A minibinder against an ABM domain-containing protein

We start with a 92-residue minibinder that lays its first helix across a bacterial ABM domain-containing protein, with a strand and a loop lending support. Nobody has measured binding here: every structure and every effect comes from computational prediction.

Here is the target: MVDNCVSIHPYFVIKPGCSDQFREVCKKFISKTSSEQGCLYYGFSFAGHQAFCREGYVDADAALLHLDNVGVVIQEALQYAEIERLEIHGNADQLDILKEKVAALNPVLFTLEQGFRH

And here is the starting binder: VKLMDVTGSRRLALNILRMYLFFAQKHPENAKKLREAIERVEASDAIIAEVEVEVDNPKRAYDLDNLSGYTLTITLFQPGGSGRVIIEVELN

The predicted pose of the binder on its target:
């Protein structure tokens, strides 16, 4: 079975005093993402002033559609947080589809070589 | 109208410029201006930069591929001797 899942791994650092505002922005991310048929899972995890989005998409095209869909919300999030690191994980074929289109965001690309997904 | 008026680190400035570059990548002139701004931020300890790009849909200010009648101005300023960058994004 081929796993074409593309996962996006944004690591946020919430600005001092902006925890409530950042969490309100997370609700907007969830609202816009909840209608995406290609989204497999989506949620925000917190460790103190650090935040992370657990997000996966059926393929590279679905991941790109997501980035387009939430662009306004990303702009709002950057008022309350910084992105410390951005990773995108997927098999070689899926990363080949997206890598030039996401290069502007300066992600670290992780090639999925072994594993499974039910 | 002012879309963003924030203070942060050099990292925040790069986050903002790279976001706009992602949405402008199909427009060669806008993408070039944004890449040059990113290079200036990466190369300098003192940041004074202004990037002006035209957009065509104010409801989608992040979509810099569609140019018509509006200008997005991104101003970056780092006060001397500080690690703070003042970022202002304005749609005109």

Along the binder's helix, L12, N15 and I16 gather around target L78, while F22 rests among target L67, K101, V102 and L105. The binder's strand hydrogen-bonds to target K15 and E82, and its loop reaches target D68, G71 and V72. Each trial mutates the best binder so far, which we'll call the working design.

We begin with V6P+R11S. In silico, affinity falls far below that of the working design. Binder V6 lay against target Q79, and R11 formed a salt bridge with target E82. The variant has no reliable placement. Proline may disrupt the strand, but we can't separate the two mutations.

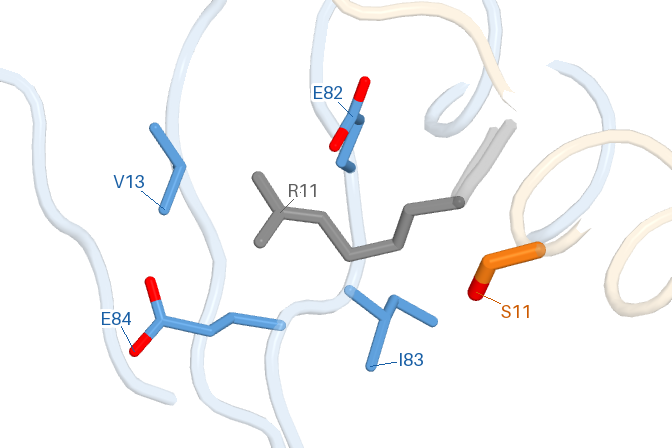
Binder mutation R11S, with the old side chain in gray, the new one in orange, and target V13, E82, I83 and E84 in blue. These views use one predicted model apiece and draw its polar contacts as dashes; the text goes by what most predictions agree on, which may be fewer bonds.

The short version for R18K+R60K: likely much worse binding. Binder R18 rested on target A104, L105 and N106, and R60 paired with target D68. Both lysines keep the charge, yet no convincing complex emerges, so arginine's shape or reach may matter at one site or both.

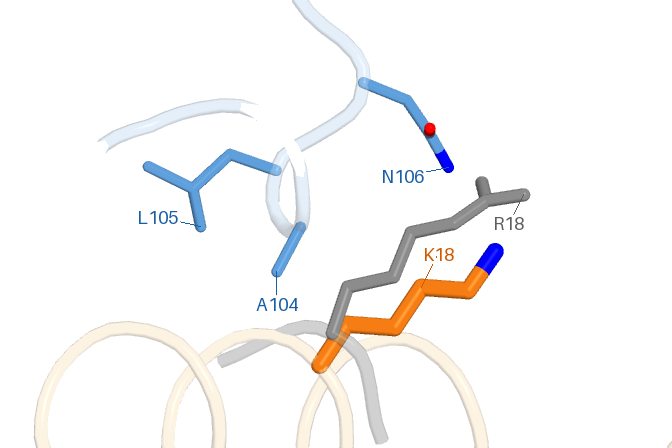
Binder mutation R18K beside target A104, L105 and N106.

With V41A in place, the binder is predicted to fall far short of the working design. V41 sits in the binder's second helix without lasting target contact, so the contacts don't explain why the pose becomes uncertain. Perhaps valine supports the binder's own fold.

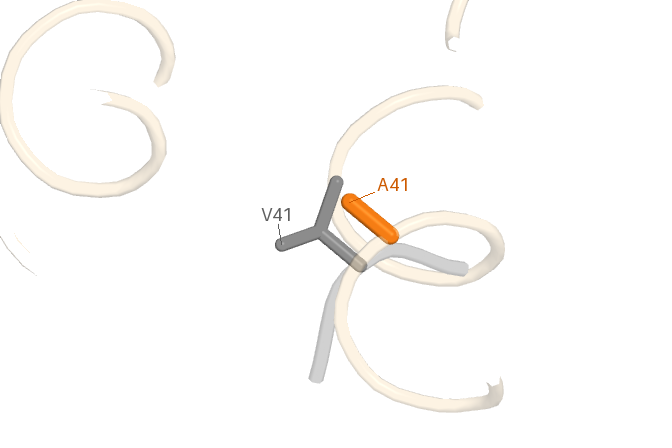
Binder mutation V41A, laid onto the earlier pose, with no target residue close enough to draw.

Swapped into the working design, R11D+Y20F severely impairs modelled binding. Binder D11 puts a negative charge near target E82, where arginine made a salt bridge. Binder F20, lacking tyrosine's hydroxyl, loses the hydrogen bond to target Q75 and only grazes it. Either could be costly.

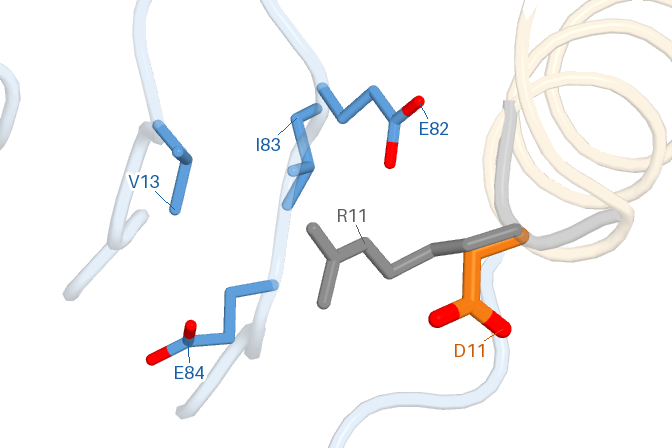
Binder mutation R11D beside target V13, E82, I83 and E84.

Carrying N15D+I16K, the binder is expected to bind far worse than the working design. Both original residues leaned on target L78, and N15 also hydrogen-bonded to the backbone of target I83. The variant can't be placed with confidence; crowding charges around that leucine may be the trouble.

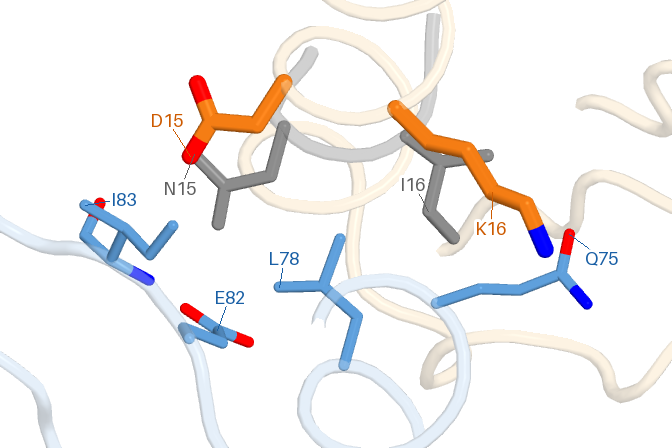
Binder mutations N15D+I16K, laid onto the earlier pose, with target Q75, L78, E82 and I83.

With N15E, predicted binding improves. Glutamate keeps the contacts with target L78 and I83, including the backbone hydrogen bond, and now touches target E82 despite their like charges. In the binder's loop, L64 also settles against target G71 and V72. The added packing may outweigh the repulsion. We carry N15E forward.

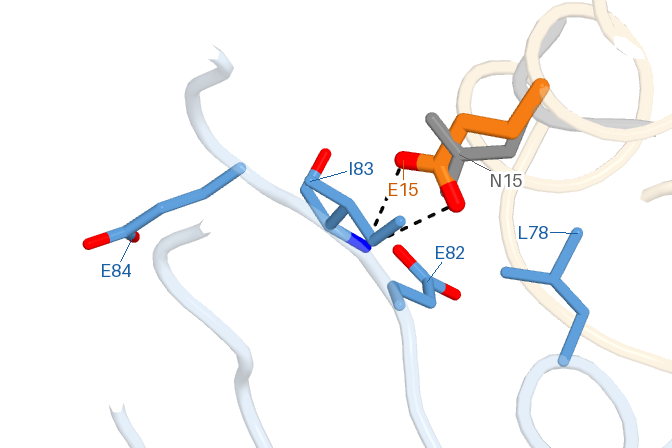
Binder mutation N15E beside target L78, E82, I83 and E84.

In silico, the L12N+M19L variant's affinity rises above the working design's. Binder L12 simply lay against target L78 and E82; N12 still touches E82 and hydrogen-bonds to target K15 and the L78 backbone. Binder L19 meets target I74 and Q75, where methionine in the working design met only Q75. Polar pairing, snugger hydrophobic contact or both could account for the gain, and both mutations stay.

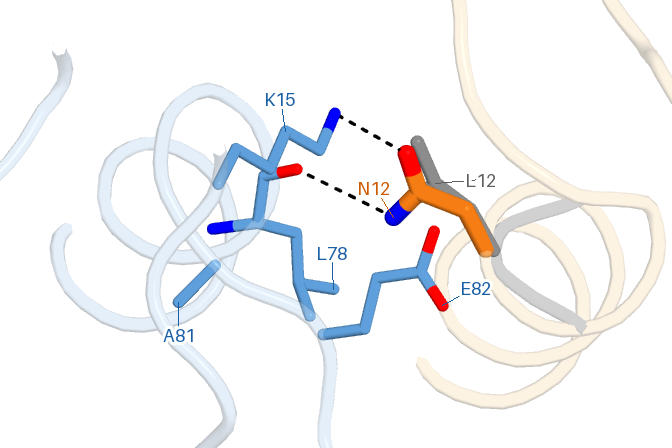
Binder mutation L12N beside target K15, L78, A81 and E82.

The short version for H27D+E39A: likely no change in binding. These binder positions, in a loop and the second helix, have no sustained contact with the target before or after. We keep neither mutation.

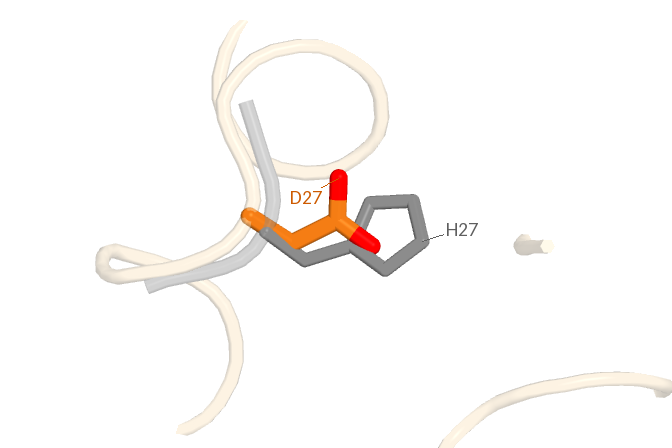
Binder mutation H27D, with no target residue close enough to draw.

With D5E in place, the binder is predicted to roughly match the working design. Neither acid engages the target from this spot on the binder's first strand, and the charge is conserved. We stay with aspartate.

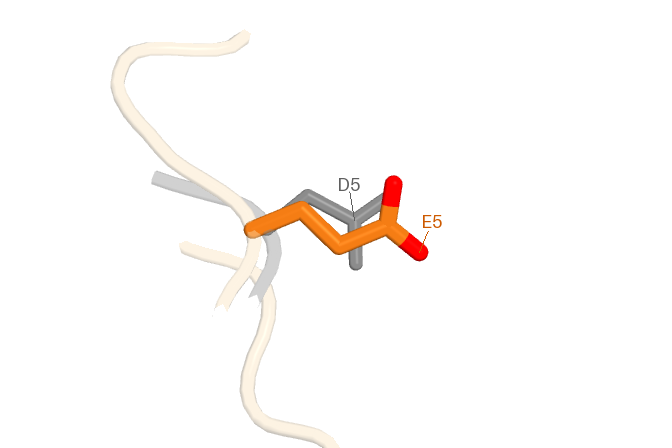
Binder mutation D5E, with no target residue near enough to show.

Introduced into the working design, T7K+E15N sharply reduces computed binding. Binder K7 keeps the backbone hydrogen bond to target K15, though bringing lysines together may be unfavorable. Binder N15 holds target L78 and I83 but lets go of E82. Binder L64 also leaves target G71 and V72, and Q25 stops leaning on target K101. We can't assign the loss to either mutation, and we drop the pair.

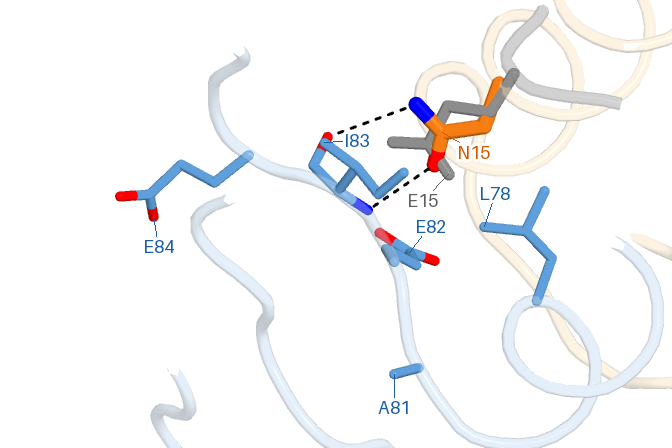
Binder mutation E15N beside target L78, A81, E82, I83 and E84.

Carrying T7P+E15Q, the binder is expected to bind much more weakly than the working design. The hydrogen bonds to target K15 and I83 survive, and binder Y62 gains contact with target Q75. But binder Q15 doesn't touch target E82 as glutamate did, and R11 slips off target E84. These modest shifts explain little; proline may strain the strand.

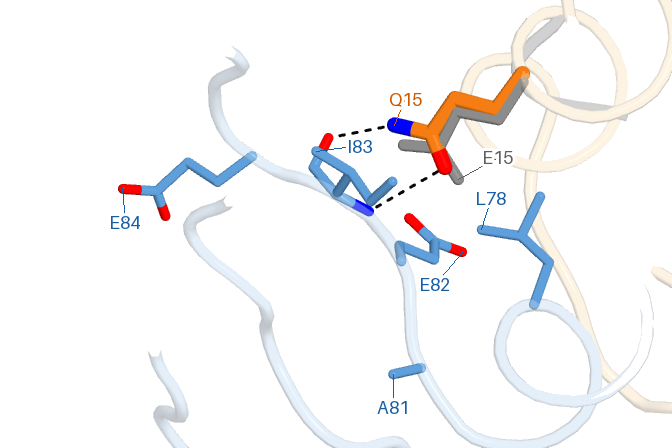
Binder mutation E15Q beside target L78, A81, E82, I83 and E84.

With R18E+L19M, predicted binding weakens greatly. Binder E18 loses arginine's hold on target A104, L105 and N106. Binder residue 19 trades target I74 and Q75 for P16 and H49, while binder E15, Y20 and Q25 lose packing too. That suggests the helix has shifted on the target.

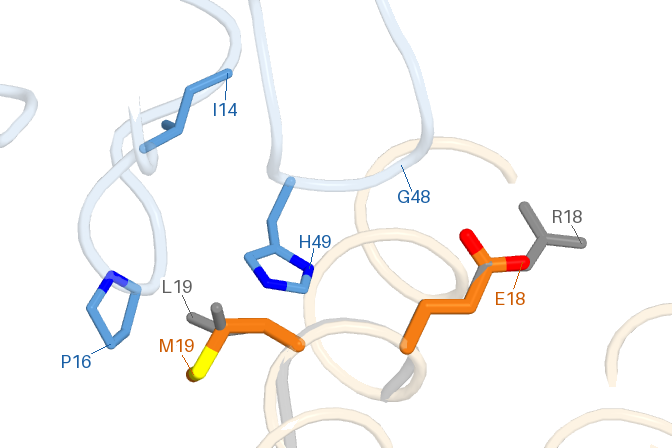
Binder mutations R18E+L19M, with the old binder laid onto the new pose, beside target I14, P16, G48 and H49.

In silico, the R11Y+E15M variant's affinity is on par with the working design's. Binder Y11 gives up the salt bridge and merely brushes target E82. Binder M15 still rests on target L78 and I83, without the hydrogen bond. Those polar links seem dispensable here, though one mutation may offset the other. Neither is kept.

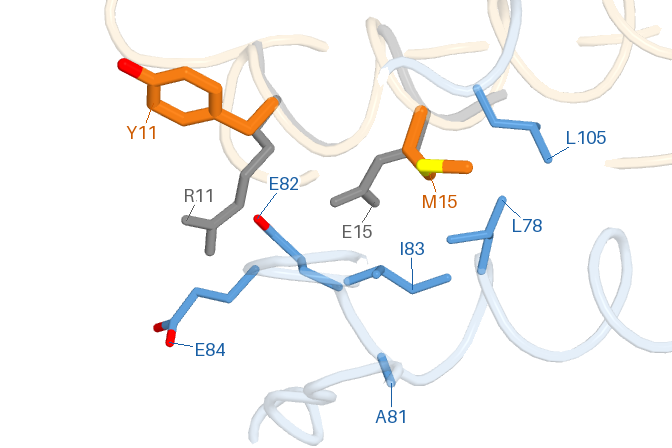
Binder mutations R11Y+E15M beside target L78, A81, E82, I83, E84 and L105.

The short version for E15N+Y62D: likely better binding. Binder N15 loses target E82 but keeps L78 and I83, and in the loop D62 touches target V72 just as tyrosine did. The contacts don't explain the gain. Notice that E15N fared badly alongside T7K, so its partner matters. Both E15N and Y62D enter the working design.

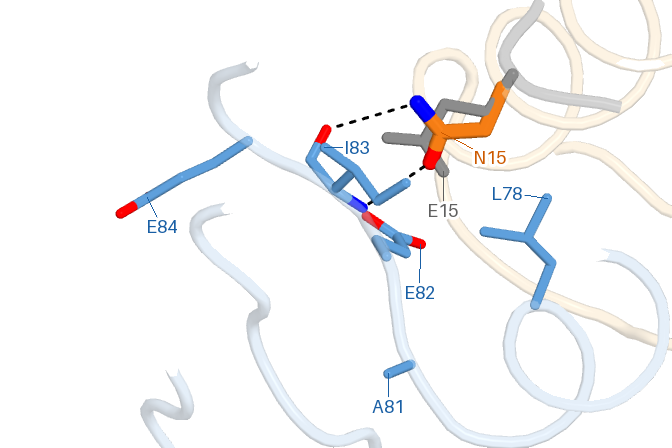
Binder mutation E15N with target L78, A81, E82, I83 and E84.

With T7Y+H27D in place, the modelled binder appears to match the working design. The hydrogen bond from binder position 7 to target K15 uses the backbone, so tyrosine can keep it, and D27 remains out of steady contact. We leave both behind.

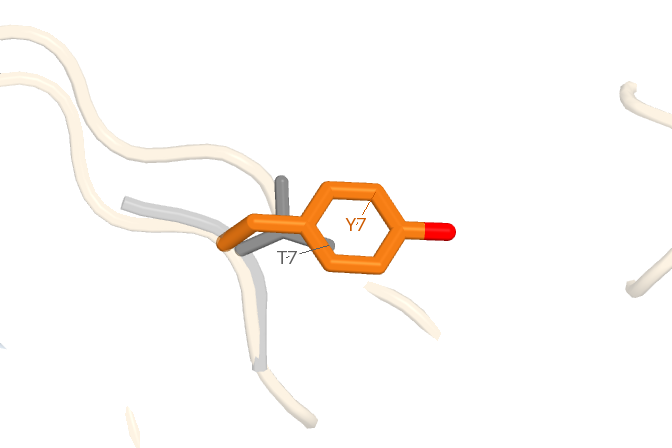
Binder mutation T7Y, with no target residue close enough to draw.

Swapped into the working design, M4L+Q25D leaves computed binding about the same. Binder L4 covers target Q75 and Q79 as methionine did. Binder D25 exchanges a hydrogen bond to the backbone of target K101 for a salt bridge with its side chain, while D62 loses target V72. It looks like an even trade, and we don't take it.

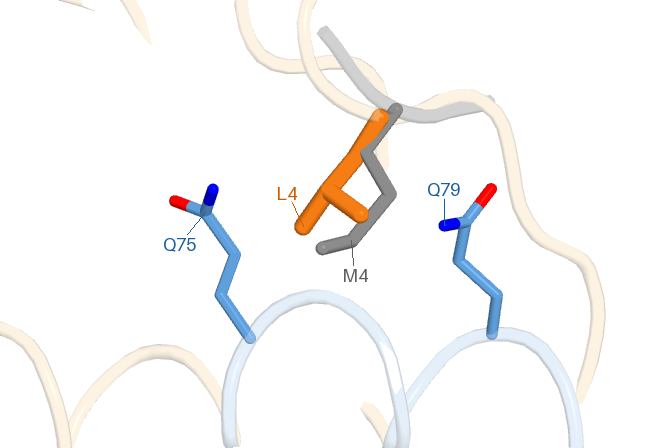
Binder mutation M4L beside target Q75 and Q79.

Carrying I16E+L64I, the binder is predicted to bind worse than the working design. Binder E16 still meets target L78, and I64 still meets target G71 and V72, but binder Y20 and D62 lose their packing against target Q75 and V72. A charge against leucine is a plausible cause, echoing I16K, though neither was tried alone.

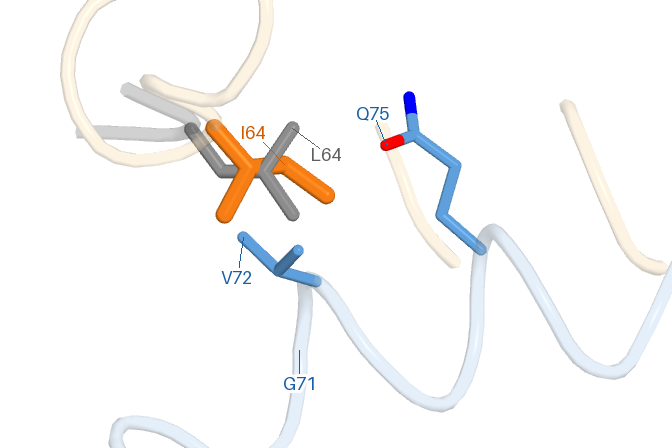
Binder mutation L64I beside target G71, V72 and Q75.

The best design overall is therefore L12N+M19L+Y62D, with position 15 back at its original asparagine. It is predicted to bind far better than the start, through a confidently modelled interface.

Its sequence is: VKLMDVTGSRRNALNILRLYLFFAQKHPENAKKLREAIERVEASDAIIAEVEVEVDNPKRADDLDNLSGYTLTITLFQPGGSGRVIIEVELN

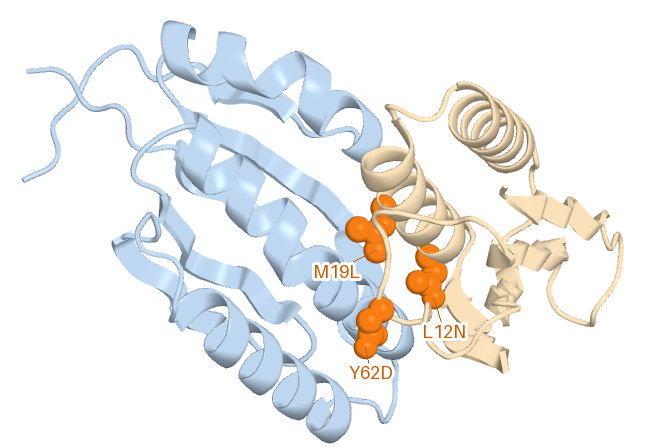
The whole final complex, with the target in pale blue, the binder in pale orange, and side chains that differ from the start as orange spheres.

So what does this target want? The predictions favor a helix that combines hydrophobic packing with hydrogen bonds to the target's backbone. Binder I16 and L19 cover target L78 and I74, while N12 and N15 bond to the backbone at target L78 and I83. Glutamate also serves at position 15, and methionine is tolerated alongside R11Y. Further along, the favored binder keeps R18 across target A104 to N106 and Y20 bonded to target Q75. Its aromatic F22 and F23 add packing, though neither was varied. At the edges, binder position 7 offers its backbone to target K15, S9 and R11 engage target E82, and D62 and L64 rest on target V72.

The predictions argue against proline in the binder's first strand, lysine at 7, an acid at 11, a charge at 16 and replacing R18, although each warning comes from paired mutations. They also disfavor shrinking binder V41 to alanine, a reminder that a residue can matter without touching the target.